The binder covers a largely helical surface of a STAS/SEC14 domain-containing protein from Stappiaceae, along with neighbouring loops. All structures and outcomes are computed, so every shift in binding is a prediction rather than a measurement.

Target sequence: MIEHLTSFPDYVVAVRASGEVTRADYVQTVVPAAEAAMAKHIKVRVLIQIEDDANPSMGLILEDAVFGTRHLMSWGRIAIVSDADWVKRAYAFIRPIMPFELKLFSKAEAEEARVWITEDETAGNG

Starting binder sequence: SNEEIIELLEELIEESKKLRKKYIKKAKNSGKDSERIKKVIKTLKIMIKFARFFIKFIKKENQ

This is the structural model for those sequences.
Amino acid sequence: MIEHLTSFPDYVVAVRASGEVTRADYVQTVVPAAEAAMAKHIKVRVLIQIEDDANPSMGLILEDAVFGTRHLMSWGRIAIVSDADWVKRAYAFIRPIMPFELKLFSKAEAEEARVWITEDETAGNG
Amino acid sequence: SNEEIIELLEELIEESKKLRKKYIKKAKNSGKDSERIKKVIKTLKIMIKFARFFIKFIKKENQ
Repeated sequence: MIEHLTSFPDYVVAVRASGEVTRADYVQTVVPAAEAAMAKHIKVRVLIQIEDDANPSMGLILEDAVFGTRHLMSWGRIAIVSDADWVKRAYAFIRPIMPFELKLFSKAEAEEARVWITEDETAGNG
Repeated sequence: SNEEIIELLEELIEESKKLRKKYIKKAKNSGKDSERIKKVIKTLKIMIKFARFFIKFIKKENQ
């Protein structure tokens, strides 16, 4: 399942993934939140909390890839918060090839992830 | 379904090709963003190659 986390600024799409994670979960929760943020902001940031029991379907992975590619110019920072080993391994393969800032945080570092994903990175902020 | 997965992979290829062409044109005109633009072009090429491989793999498994 995917839960939308609403305690973040409106330029951040924050979600928690747990248990079985499906294409429908992504389309119903992530896509509308991301489109709403993109309607207001040139750059959108993402925080994804991935629980240890999260099991993404192939349909989810591919839908995320399609949507992410369609809007590739819209992504600013992406924070991944997880202790899961498969997430650590995926991050190691994906990070070098992504054209946007991508960071992995442990669950113990959740506050650091929040600070990093919300911080103002420019004087005059565009 | 395998058919749904193939459709998503074909859509990924089309979006990646379209965007990669746009960024190649942007690279000809860019000064400040050339490293990020180069990385985008490379990322999209990798995604196209992966998607094509996976389609071939799925079609072979259906035999």

The binder's first helix lies along target residues M58 to M73 and also meets target R23. Its second helix reaches target P96 to P99. The starting design is the first baseline.

## Trial 1: position 39

Changing K to E at position 39 appears to impair predicted binding. In the second helix, K39 hydrogen-bonds to the backbone of target P96 and M98 and rests against I97, M98 and P99. Glutamate keeps no stable contact, probably because it is shorter and cannot donate hydrogen bonds to backbone carbonyls.

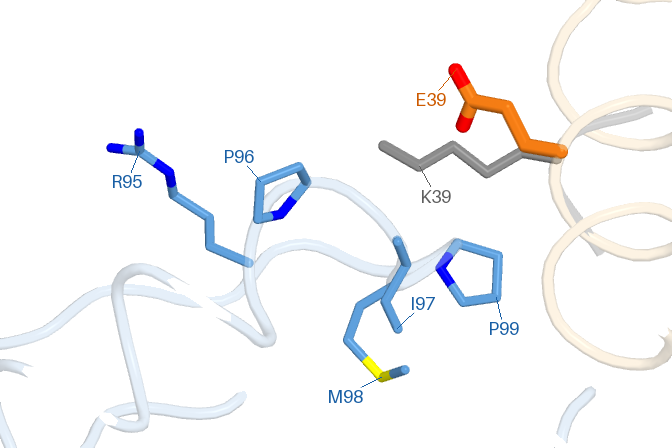
K to E at binder position 39 near target R95 to P99, with the old side chain gray, the new one orange and target residues blue. The close-ups each come from a single predicted structure, whose polar contacts are dashed; some don't hold up in repeat predictions, and the text doesn't count them.

## Trial 2: position 15

For the variant with E to R at position 15, predicted affinity declines sharply. E15, in the first helix, forms a salt bridge with target R70. Arginine puts like charges together, which may explain why the variant finds no reliable placement on the target.

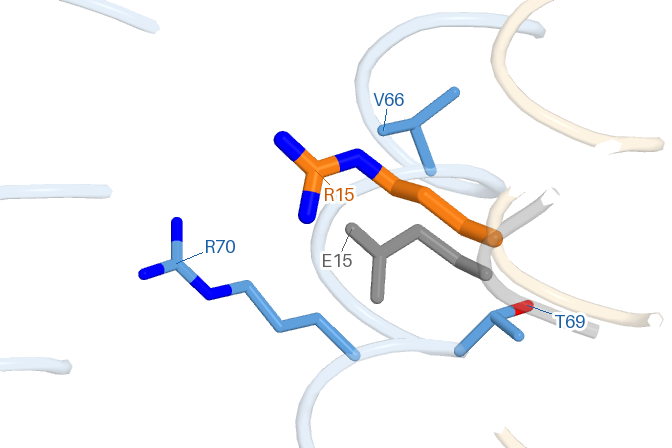
E to R at binder position 15, beside target V66, T69 and R70.

## Trial 3: position 47

M to D at position 47 is predicted to strongly disfavor complex formation. M47, in the second helix, only grazes target T69, yet the aspartate variant has no dependable binding arrangement. A charge here may be costly to bury or may disturb packing between the binder's helices.

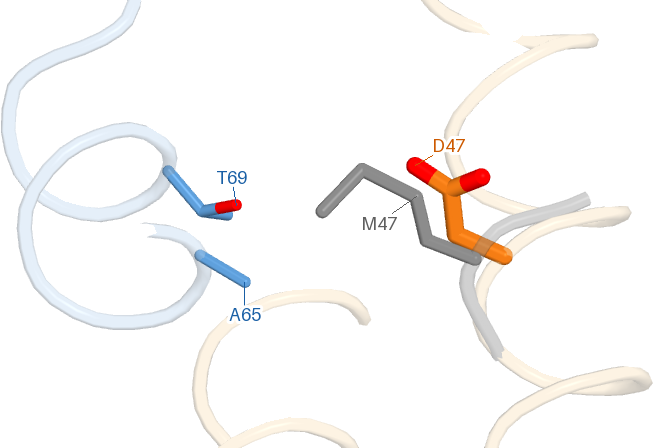
M to D at binder position 47, overlaid on the baseline's pose near target A65 and T69.

## Trial 4: position 15

Consider E to K at position 15, which tends to worsen modelled binding. The salt bridge to target R70 gives way to a glancing contact. Binder E4 also loses its salt bridge to target R23, and new contacts from binder R36 and F50 do not compensate. Both basic replacements thus suggest that R70 needs an acidic partner.

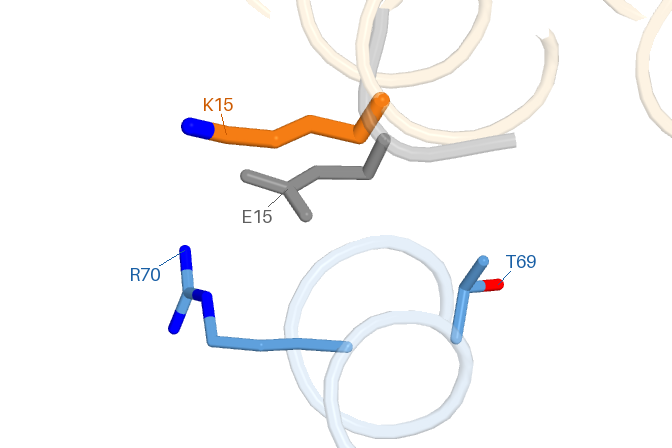
E to K at binder position 15, beside target T69 and R70.

## Trial 5: position 43

With T to N at position 43, predicted affinity will probably stay put. Both side chains hydrogen-bond to the backbone of target I97, so either small polar residue seems adequate. Asparagine also rests against I97, while binder K39 stops doing so.

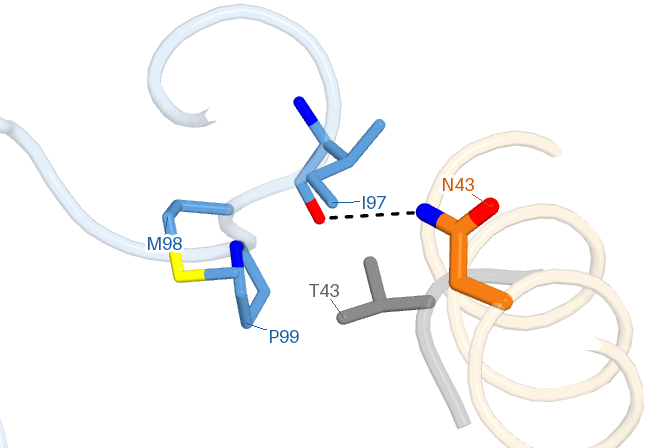
T to N at binder position 43, beside target I97, M98 and P99.

## Trial 6: positions 22 and 44

Combining K to Y at position 22 with L to F at position 44 appears to impair predicted binding. Neither residue at 22 engages the target consistently. In the second helix, L44 brushes target T69, whereas phenylalanine lies against target L72. The ring may crowd the interface, but neither change can be blamed individually.

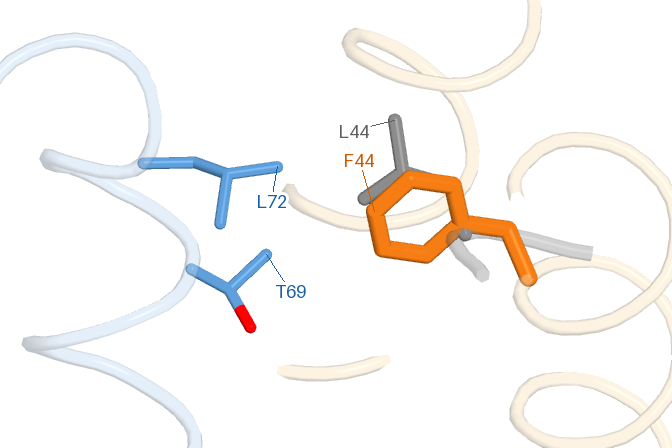
L to F at binder position 44, beside target T69 and L72.

## Trial 7: position 22

For the variant with K to I at position 22, predicted affinity holds steady. Neither side chain makes a lasting target contact from this point in the first helix, so the added hydrophobic surface probably has nothing to bind.

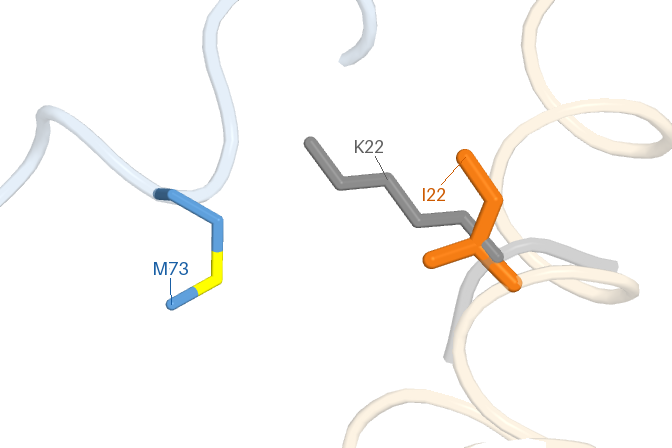
K to I at binder position 22, near target M73.

## Trial 8: position 44

L to T at position 44 likely favors formation of the modelled complex, and the variant becomes the baseline. Threonine gives up leucine's faint contact with target T69, and binder K39 leaves target I97. These losses do not explain the gain, although a smaller side chain may let the helix settle more comfortably.

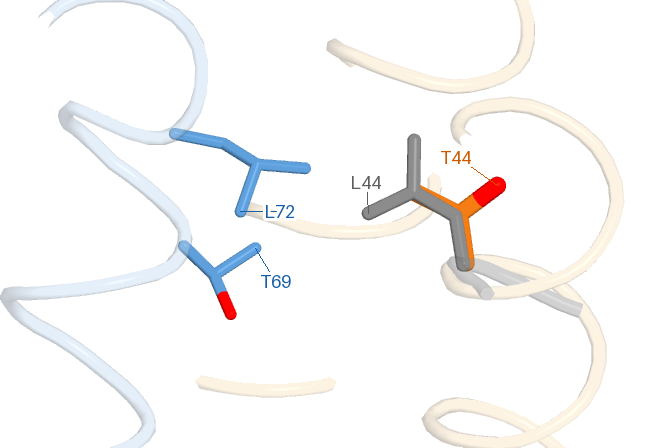
L to T at binder position 44, near target T69 and L72.

## Trial 9: position 36

Consider R to Q at position 36, which tends to leave predicted binding alone. R36, in the second helix, sits near the like charge of target K43. Glutamine removes that pairing and lightly touches target M73 and P99. The repulsion seems to cost little, and the baseline keeps arginine.

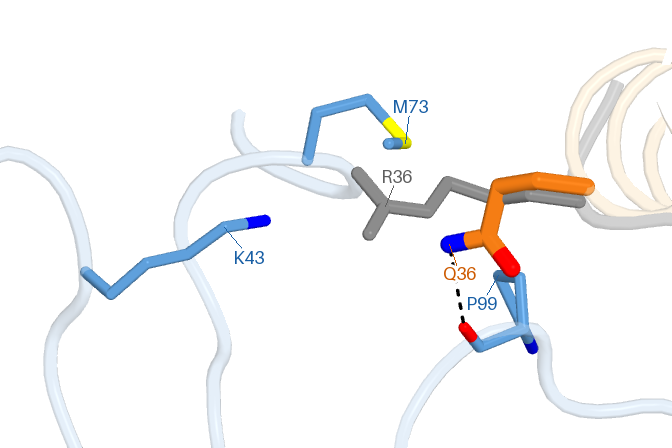
R to Q at binder position 36, near target K43, M73 and P99.

## Trial 10: position 5

With I to D at position 5, predicted affinity will probably increase, and the change is carried forward. Aspartate lies against target M58 and L62, as isoleucine does. Binder L12 gains target T69, while binder L8 loses target G59. The contacts offer no clear reason for the gain, though an acidic residue near a helix's N-terminus can stabilize it.

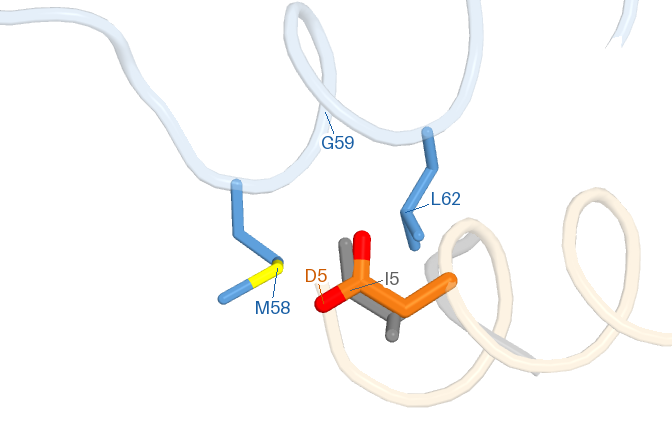
I to D at binder position 5, beside target M58, G59 and L62.

## Trial 11: position 40

V to A at position 40 appears to have no effect on predicted binding. Valine bridges target L72 and P99, while alanine reaches only P99. New contacts from binder L19 to target T69 and R70, and from binder R36 to the target W75 backbone, may offset the loss. Valine stays.

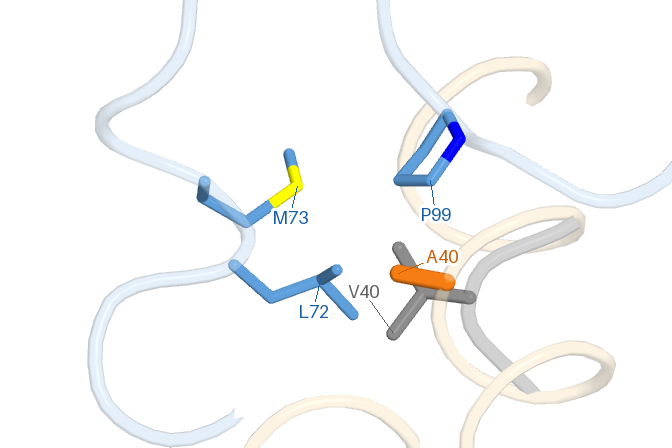
V to A at binder position 40, beside target L72, M73 and P99.

## Trial 12: position 8

For the variant with L to H at position 8, predicted affinity declines steeply. L8 nestles against target R23, L62 and E63, whereas the histidine variant cannot be placed with confidence. A rigid, polar ring probably fits poorly in this space.

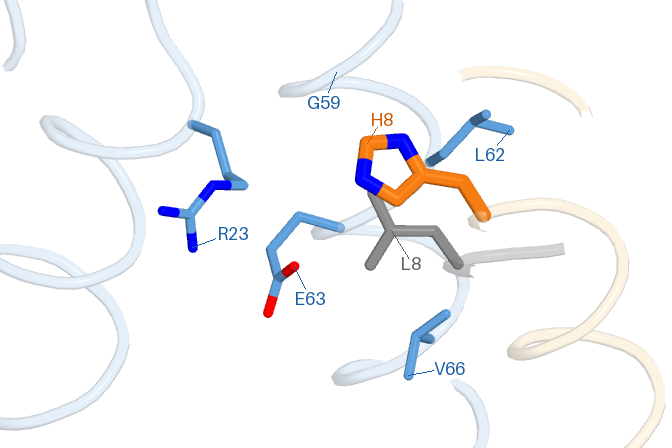
L to H at binder position 8, among target R23, L62, E63 and V66.

## Trial 13: positions 8 and 23

L to P at position 8, together with Y to E at position 23, is predicted to strongly disfavor complex formation. Proline retains only target L62, while glutamate still meets target M73 as tyrosine does. Binder L12 loses target T69, and binder F54 loses target M58. Proline may distort the first helix, but the two effects are not separated.

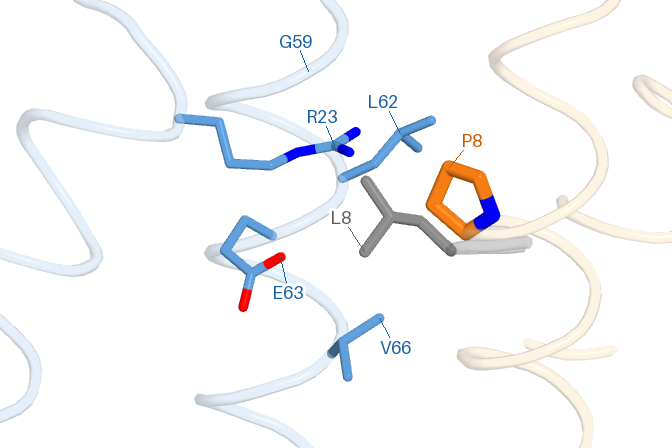
L to P at binder position 8, among target R23, L62, E63 and V66.

## Trial 14: position 12

Consider L to Q at position 12, which tends to worsen modelled binding. Leucine covers target A65, V66 and T69. Glutamine still meets A65 and V66 and adds hydrogen bonds to the V66 backbone and to T69. These apparently fail to repay the cost of burying an amide on a mostly nonpolar patch.

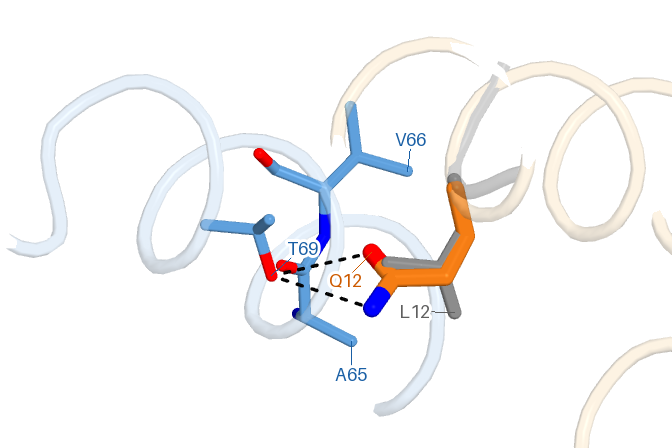
L to Q at binder position 12, beside target A65, V66 and T69.

## Trial 15: position 36

With R to Q at position 36, now on the baseline carrying D5 and T44, predicted affinity will probably stay put again. Glutamine keeps arginine's contact with target M73, removes the like charge near target K43 and hydrogen-bonds to the target P99 backbone. The position seems tolerant, and arginine remains.

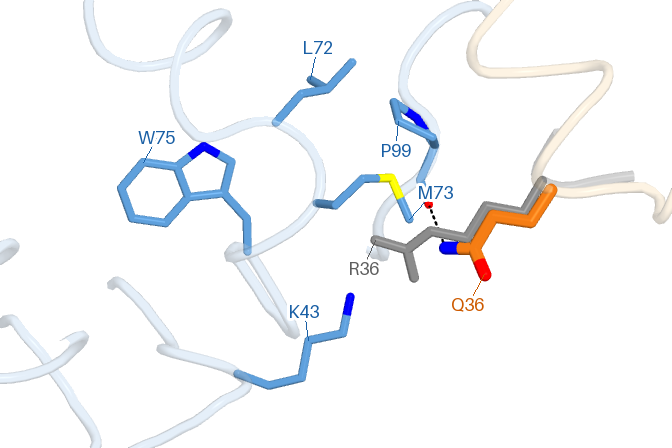
R to Q at binder position 36, near target K43, M73, W75 and P99.

## Trial 16: position 8

L to I at position 8 appears to impair predicted binding severely. Isoleucine keeps target R23 and L62 and trades E63 for V66, a modest difference for so large an effect. The two residues are equally sized and similarly hydrophobic, so leucine's shape or its greater helix preference probably matters.

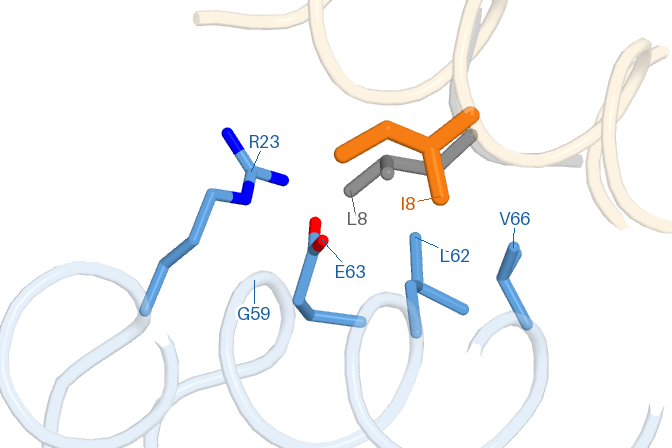
L to I at binder position 8, among target R23, L62, E63 and V66.

## Trial 17: positions 14 and 19

For the variant with E to R at position 14 and L to V at position 19, predicted affinity improves, and both changes enter the baseline. Position 14 has no persistent target contact either way. L19 rests on target L72, whereas valine only skims target T69 and R70, and binder T43 now meets L72. This repacking may help, but neither change can take sole credit.

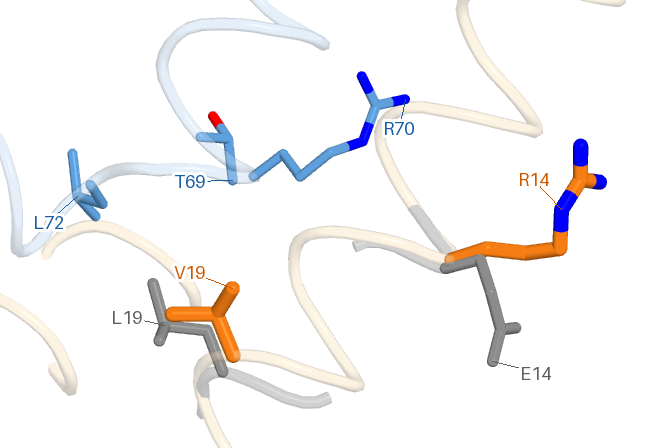
E to R at binder position 14 and L to V at 19, with target T69, R70 and L72.

## Trial 18: positions 8 and 39

L to I at position 8, paired with K to I at position 39, is predicted to strongly disfavor complex formation. Both residues at 8 touch target R23 and L62. I39 retains only target P99, losing lysine's hydrogen bond to the P96 backbone and its contacts with I97 and M98. Binder L12 also loses target T69. Isoleucine at 8 is very costly alone in trial 16, so the share due to I39 is uncertain.

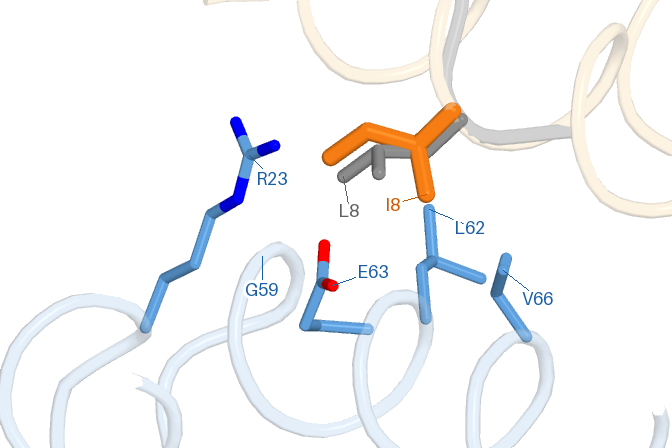
L to I at binder position 8, among target R23, L62, E63 and V66.

## The final design

The best design comes from trial 17 and carries I to D at position 5, E to R at 14, L to V at 19 and L to T at 44. Its interface is modelled with confidence, and its predicted binding is far better than that of the starting design.

Final binder sequence: SNEEDIELLEELIRESKKVRKKYIKKAKNSGKDSERIKKVIKTTKIMIKFARFFIKFIKKENQ

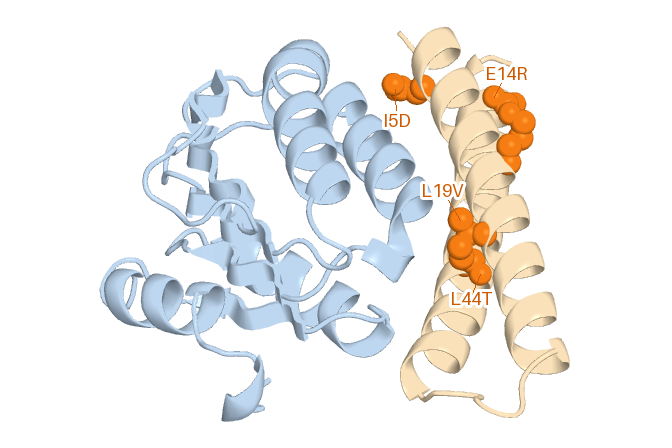
The final complex, with the target pale blue, the binder pale orange and side chains that differ from the start as orange spheres.

## What the target wants from a binder

On the binder's first helix, the predictions favor leucine specifically at 8, against target R23 and L62, and a nonpolar residue at 12, over target A65, V66 and T69. They favor glutamate at 15, which joins binder E11 in pairing with target R70. Aspartate is preferred to isoleucine at 5.

On the second helix, they favor lysine at 39 and a small hydrogen-bond donor at 43, both addressing the target backbone at P96 and I97. Threonine is preferred to leucine at 44, and methionine to aspartate at 47. Positions 22, 36 and 40 tolerate the single changes tried.

The predictions argue against positive charge at 15, negative charge at 39 or 47, glutamine at 12, and replacing L8, even with isoleucine.